Q: The target is an ACT domain-containing protein from Actinomycetota, with this sequence: MPVQQLTVFLENQTGRLAEVTRILKEADINLKGFSTTEARDYGILRLIVSNTETARMKLKEAGFTTHIADAICIKVEDKPGELYKILELLAGEKINIDYIYVIADTRLVLSVSDIEKTESILKKNGAALC

The starting minibinder is: SEEEKRERRERLKKAAKYIKMYLGLEKANKKTGVNIARDLKELKEAIIEEYPEELKDIKEFFEEDPDLDPEERKRLIKIVEEFLKELNQ

Co-folded model of the target and the binder:
Amino acid sequence: MPVQQLTVFLENQTGRLAEVTRILKEADINLKGFSTTEARDYGILRLIVSNTETARMKLKEAGFTTHIADAICIKVEDKPGELYKILELLAGEKINIDYIYVIADTRLVLSVSDIEKTESILKKNGAALC
Amino acid sequence: SEEEKRERRERLKKAAKYIKMYLGLEKANKKTGVNIARDLKELKEAIIEEYPEELKDIKEFFEEDPDLDPEERKRLIKIVEEFLKELNQ
Repeated sequence: MPVQQLTVFLENQTGRLAEVTRILKEADINLKGFSTTEARDYGILRLIVSNTETARMKLKEAGFTTHIADAICIKVEDKPGELYKILELLAGEKINIDYIYVIADTRLVLSVSDIEKTESILKKNGAALC
Repeated sequence: SEEEKRERRERLKKAAKYIKMYLGLEKANKKTGVNIARDLKELKEAIIEEYPEELKDIKEFFEEDPDLDPEERKRLIKIVEEFLKELNQ
């Protein structure tokens, strides 16, 4: 049920993000979603892609350092309050979300420390897992 | 061979780059109050997975770099020692 997230650590250089996307294009890998975080002289790029291991291999060949981790993917209906319901549920269960971002087709990627507990809570409460 | 020595040197340079990135993120984490502890953990794991052989030799690389600030050199060497412990060597 969890999705694989590919993290890429970027030096703060012009064109590094474009280089990553070119590599994915040349490997015929669909980019389903991404998130970036900037910290001074470094960037951290998080990717959800169609083929995580191939993307990792191609990025490593190009000299990028990467990491693969599990994350939770949920579908949230495009209606008022649907995200609030999920966030209130997780807050009520005291689940800490380290980061969250939107990807294609109204899906959210959640990074939490306890994947199994969080998935159980979400399933019990009718959340649509991807 | 000379080609093998050049390739090893280049891999050492790459490993050093990412270990310096780790130091930079570590400093940002302390100064800004932004919680990037997970990013630090993931970068550490990525470095250990990608550069295990280079970690064995990289302390000398940092010791010999004349352009490093002495305090940064000390911290980089400690970071390498911590990563080596996790490598179980």

A: Every structure and outcome here is a computed prediction, with no lab measurement behind it.

Q: How is predicted binding affected by the binder mutations K17E, R38G, E42P and L43F together?

A: Negatively, so the starting design remains the template. Neither has a reliable position on the target, which leaves no contacts to compare. Position 17 lies in helix 1 and the rest in helix 2, which glycine and proline may destabilize.

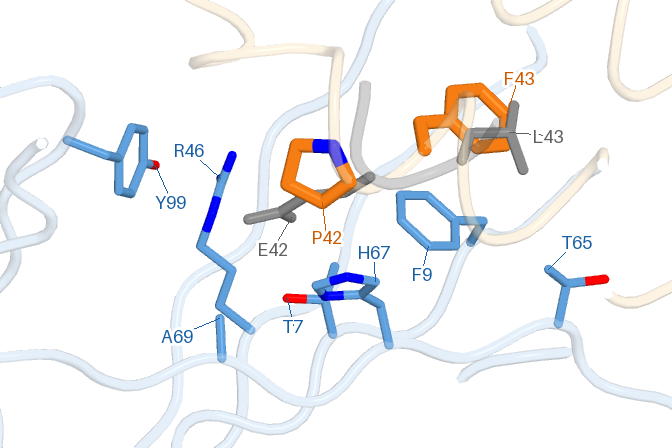
Binder mutations E42P and L43F near target F9, R46 and H67, with old side chains in gray, new ones in orange and target residues in blue. Only one of the repeated predictions is pictured each time, with dashes for its possible hydrogen bonds; some don't hold up in repeat predictions, and the text doesn't count them.

Q: What is the net effect on modelled binding when the template takes E45D?

A: No net effect, and it is not kept. This helix 2 side chain shortens but stays negative, and the binder's placement remains uncertain.

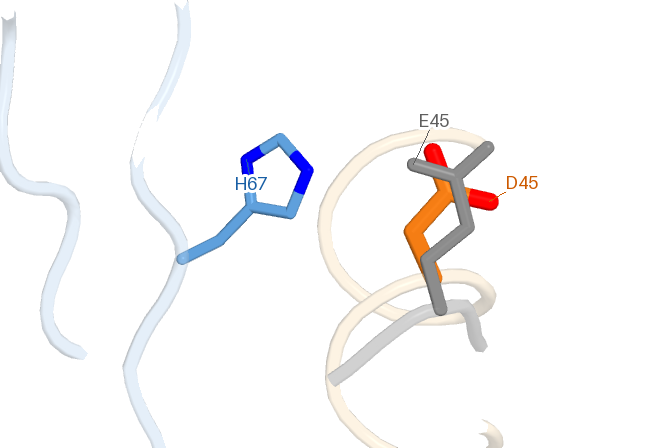
Binder mutation E45D with target H67.

Q: Is predicted binding worse or better with L43Q?

A: Worse. A hydrophobic side chain in helix 2 turns polar. That might weaken the binder's core or a potential contact surface, but neither design docks reliably enough to tell.

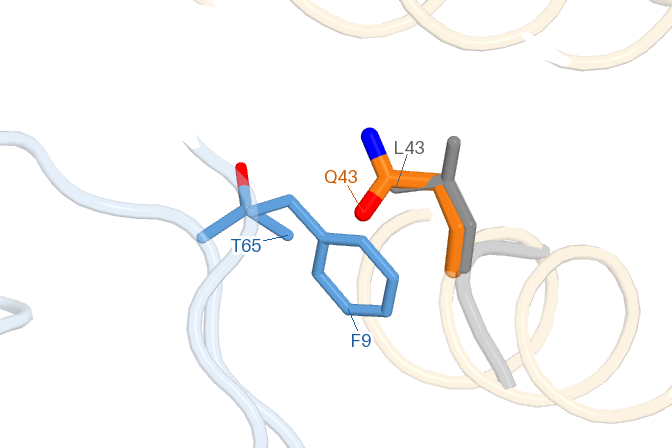
Binder mutation L43Q with target F9 and T65.

Q: Does the L25V variant represent an improvement in computed binding?

A: No, it is about level, and the template stays. The smaller valine in helix 1 rests against target Y42, whereas the leucine has no dependable placement. That hydrophobic contact brings no clear advantage.

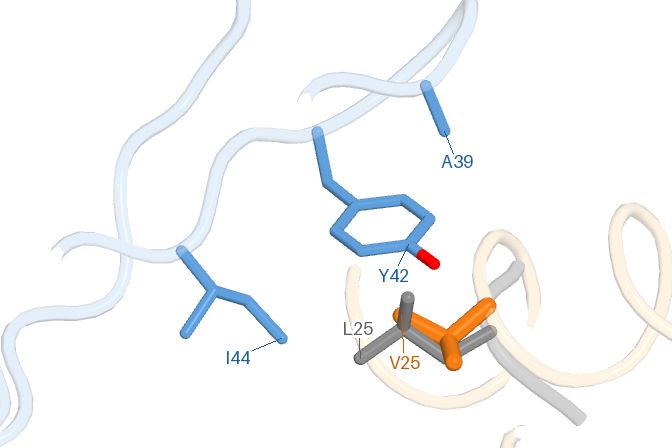
Binder mutation L25V with target A39, Y42 and I44.

Q: Is the binder expected to bind better with K17R, R38K, D39N and E45P?

A: No, worse. The first two mutations conserve positive charge, while the others remove acids from helix 2 and insert a proline. The proline could distort the helix, but no trustworthy contacts emerge and no mutation can be singled out.

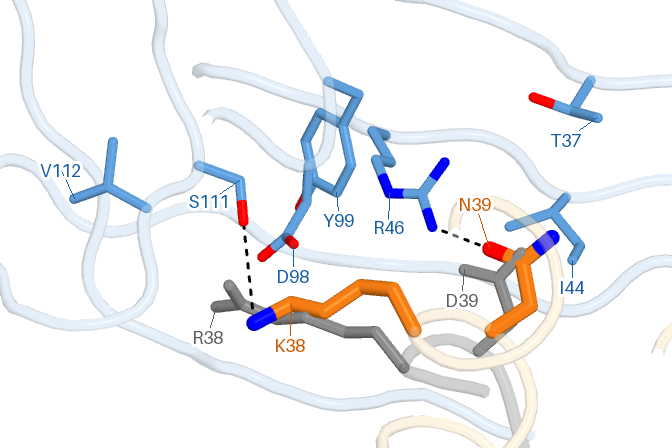
Binder mutations R38K and D39N with target I44, R46, D98 and Y99.

Q: Is the variant with K17R and M21F predicted to bind worse than the template?

A: No, it is roughly equivalent, and is not adopted. Unlike the template, it has identifiable contacts at these helix 1 positions: R17 forms a salt bridge with target E11, and F21 lies against target F9, L10 and Y42. Both pairings are chemically sensible, so they do not explain the lack of gain.

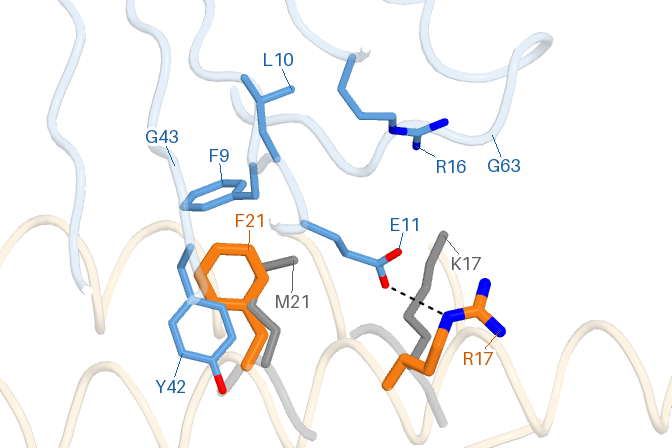
Binder mutations M21F and K17R with target F9, L10, E11 and Y42.

Q: How is computed binding affected by L25H, K31S, R38V and L43A?

A: It isn't, really, and the template is unchanged. These mutations replace a leucine in each helix and remove positive charges from the connecting loop and helix 2. With both designs poorly placed, this says little about what a formed interface would tolerate.

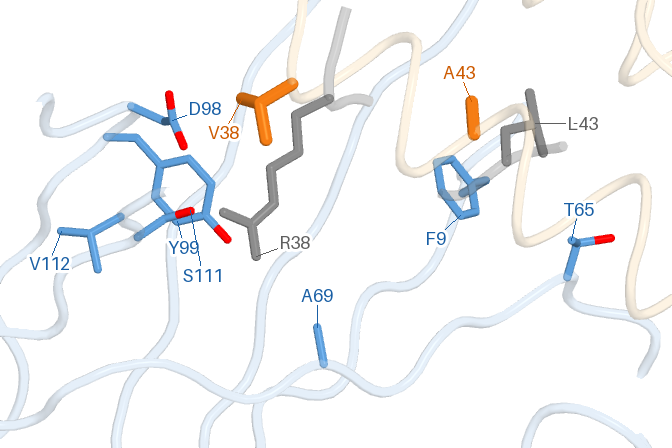
Binder mutations R38V and L43A with target F9, T65, D98 and Y99.

Q: What net effect does D39R have on predicted binding?

A: None to speak of, so it is set aside. The charge at this helix 2 position flips to positive, and the binder still finds no definite site.

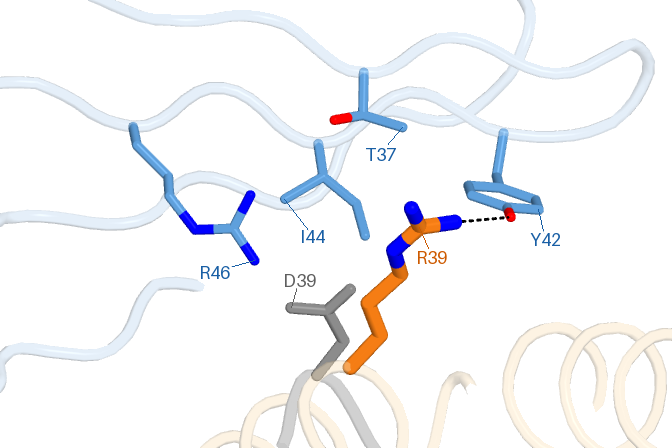
Binder mutation D39R with target T37, Y42, I44 and R46.

Q: Is modelled binding worse or better with Y18N, M21R, L25R and A28Y?

A: Worse. Helix 1 trades three largely hydrophobic side chains for polar or charged ones and gains a bulky ring at 28. Losing a greasy face could be the cost, though there is no credible docking to confirm it.

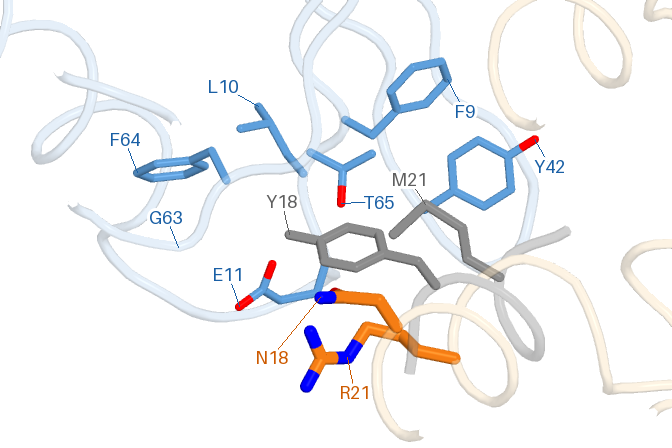
Binder mutations Y18N and M21R with target F9, Y42 and T65.

Q: Do M21L, D39M, L43Y and E45H together improve predicted binding?

A: No, they are a regression. Helix 1 swaps one hydrophobic residue for another, while helix 2 loses two acids and gains a tyrosine. The binding geometry stays unresolved, and so does the cause.

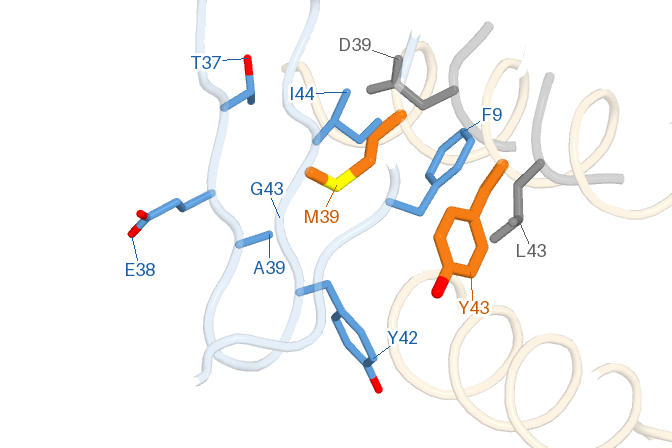
Binder mutations D39M and L43Y with target F9, Y42 and I44.

Q: Is the binder expected to bind better with D39K?

A: No, worse. Arginine at the same helix 2 position makes little difference, so charge reversal alone cannot account for this, and there are no reliable contacts to consult.

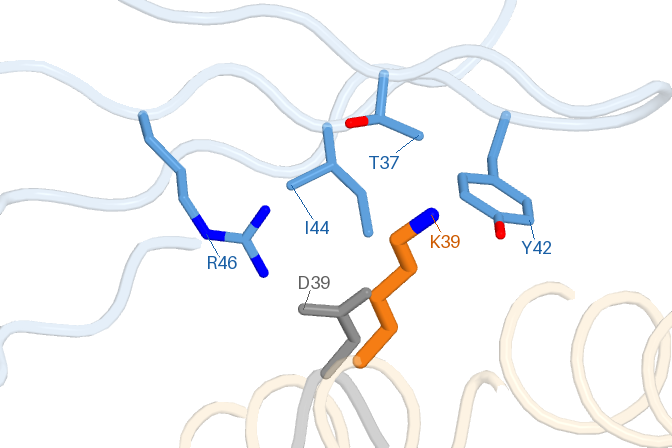
Binder mutation D39K with target T37, Y42, I44 and R46.

Q: Is the E42D variant worse than the template in predicted binding?

A: No, it is far better, and it becomes the template. The binder now takes up a defined position, with D42 in helix 2 against H67 on a target strand. Aspartate keeps glutamate's charge but is one carbon shorter, so it may fit where the longer side chain does not. That contact alone hardly explains so large a gain.

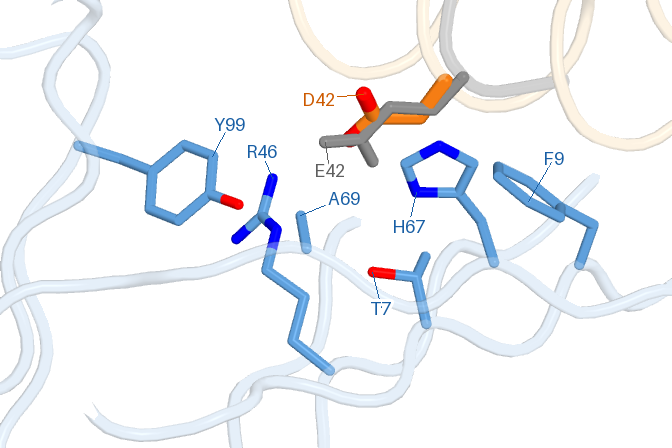
Binder mutation E42D with target F9, R46, H67 and Y99.

Q: How is modelled binding affected by G24V, T32E, R38K and E50D?

A: Positively, and all four enter the template. In helix 1, G24 only grazes target Y42, while valine supplies a side chain that nestles against target R40 and Y42. Loop position 32 makes no lasting contact before or after.

In helix 2, K38 stays against target D98 and Y99 but lacks the arginine's salt bridge to D98 and hydrogen bond to target S111. D50 keeps the glutamate's salt bridge to target K60 and adds one to target R56. Binder E49 also pairs with R56, while binder A46 leaves target H67. The added packing and charge pairing plausibly outweigh the losses, but no mutation can be credited alone.

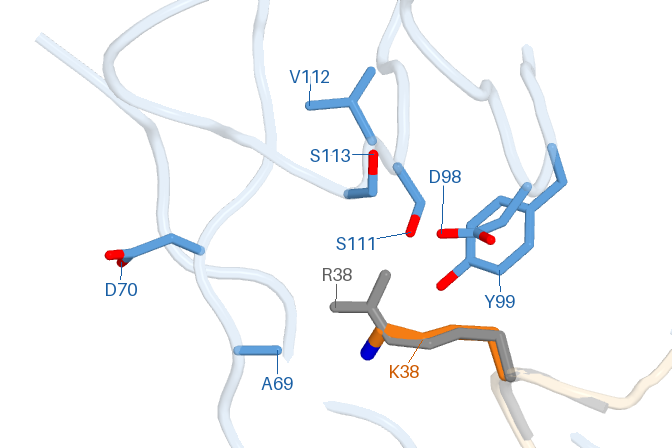
Binder mutation R38K with target D98, Y99 and S111.

Q: What is the net effect of E49K on computed binding?

A: Essentially none, and the template keeps E49. This helix 2 glutamate forms a salt bridge with target R56, whereas lysine makes no stable contact, and binder D50 loses its link to R56 too. Pairing with that arginine therefore seems dispensable.

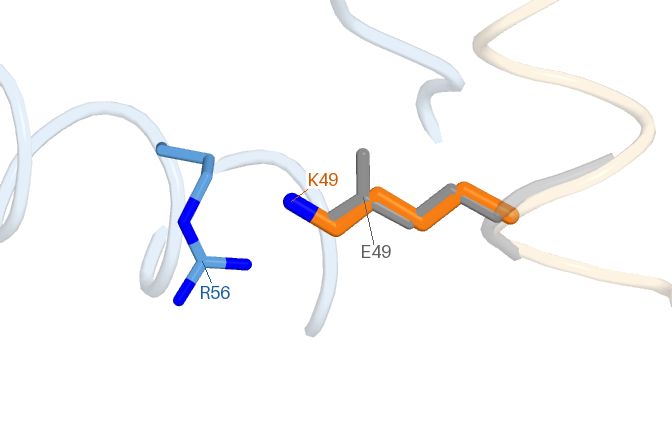
Binder mutation E49K with target R56.

Q: Is predicted binding worse or better with L43P?

A: Far worse. L43 sits against target F9, and with proline the binder no longer docks convincingly. Proline removes the leucine's hydrophobic reach and cannot donate a backbone hydrogen bond, so it probably also disturbs helix 2 right beside binder D42.

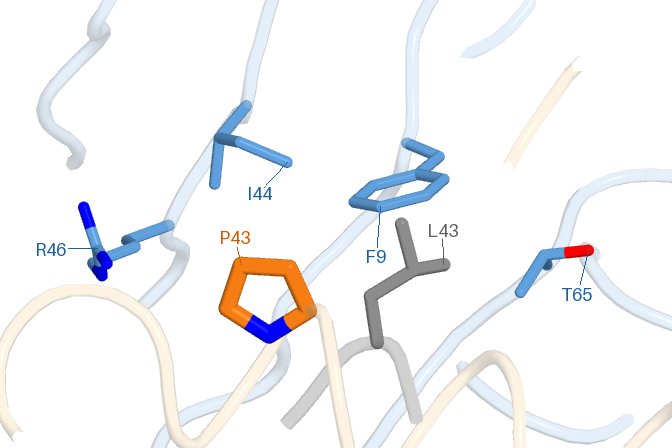
Binder mutation L43P with target F9, I44, R46 and T65.

Q: Does the variant with M21A, L25I, A28L and E45Q improve on the template's modelled binding?

A: No, it falls back. In helix 1, M21 contacts target F9 and Y42, but alanine reaches only Y42. I25 and L28 both settle against target A39, replacing light touches with the target's A39, Y42 and I44 from position 25, and A39 and R40 from 28. In helix 2, Q45 stays beside target H67 without the glutamate's hydrogen bond.

Elsewhere, binder I36 loses target I44, binder A46 gains target F9 and T66, and binder D50 hydrogen-bonds to target T65. The new contacts apparently fail to compensate, though the responsible mutation is unknown.

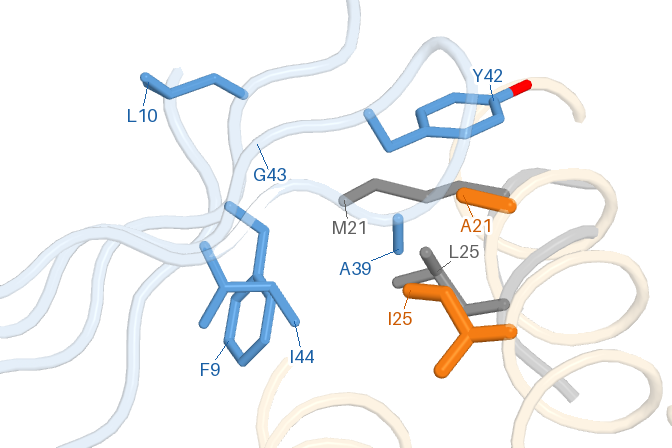
Binder mutations M21A and L25I with target F9, A39, Y42 and I44.

Q: Is the binder predicted to bind better with K27E and I36F?

A: Yes, better, and both join the template. Position 27 in helix 1 has no persistent target contact either way. In the loop, I36 meets target I44, while the larger phenylalanine covers target T37 as well. Binder Y18 gains contact with target F9, and binder V24 with target A39. Y18 gives up a hydrogen bond to the backbone of target G63, and binder D50 its bridge to target R56. Broader hydrophobic coverage is a likely explanation, although K27E may contribute indirectly.

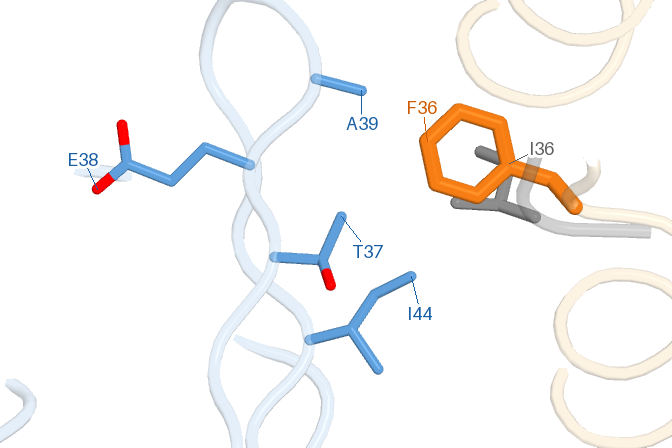
Binder mutation I36F with target T37, A39 and I44.

Q: Is the variant with F36L and K38A expected to bind worse than the template?

A: Yes, it is worse. Leucine in the loop only brushes target T37, A39 and I44, where phenylalanine sits firmly on T37 and I44. Alanine in helix 2 keeps target D98 but loses target Y99. Helix 1 contacts shift too: L25 moves from target I44 to A39, V24 loses target A39, A28 gains target R40, and Y18 regains its bond to the target's G63 backbone. Both smaller side chains probably fill the interface less well, but their effects cannot be separated.

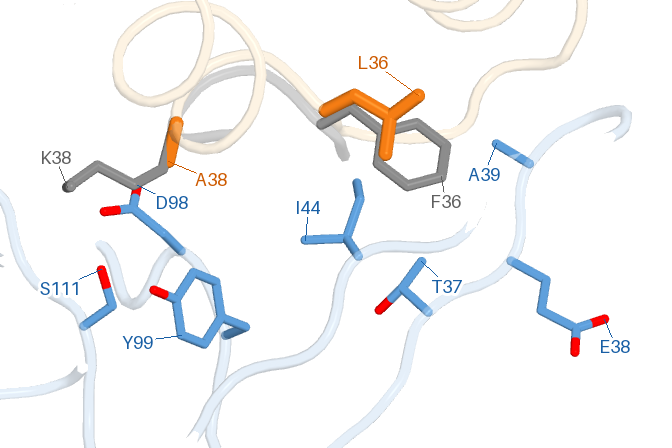
Binder mutations K38A and F36L with target T37, I44, D98 and Y99.

Q: Which design comes out best overall?

A: The template carrying G24V, K27E, T32E, I36F, R38K, E42D and E50D. It is predicted to bind far better than the starting design, with a confidently modelled interface.

Its sequence is: SEEEKRERRERLKKAAKYIKMYLVLEEANKKEGVNFAKDLKDLKEAIIEDYPEELKDIKEFFEEDPDLDPEERKRLIKIVEEFLKELNQ

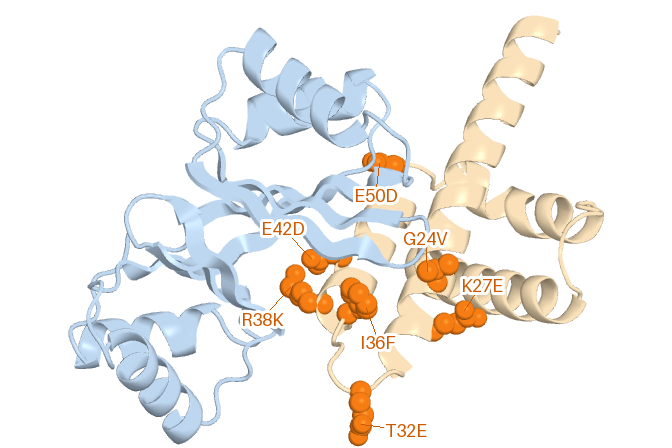
The final complex, with the target in pale blue, the binder in pale orange and side chains that differ from the start as orange spheres.

Q: What does this target want from a binder?

A: The predictions favor hydrophobic coverage of its strands. Binder Y18, M21 and L43 gather around target F9, with Y18 also hydrogen-bonding to the backbone of target T65. Binder M21 and V24 meet target Y42, and binder L25 and F36 meet target I44. An aromatic ring at binder position 36 and a long side chain at 38, lying along target D98 and Y99, are favored, though both come from combined mutations.

The clearest single preference is the short aspartate at binder position 42, beside target H67. Other helix 2 acids complement the target: binder D39 pairs with R46, E45 with H67, D50 with K60 and E49 with R56, although that last bridge appears optional.

The predictions argue against proline in helix 2, especially at 43, and against glutamine at 43 or lysine at 39. With less certainty, they also disfavor stripping hydrophobic side chains from helix 1 or shrinking binder positions 36 and 38 together.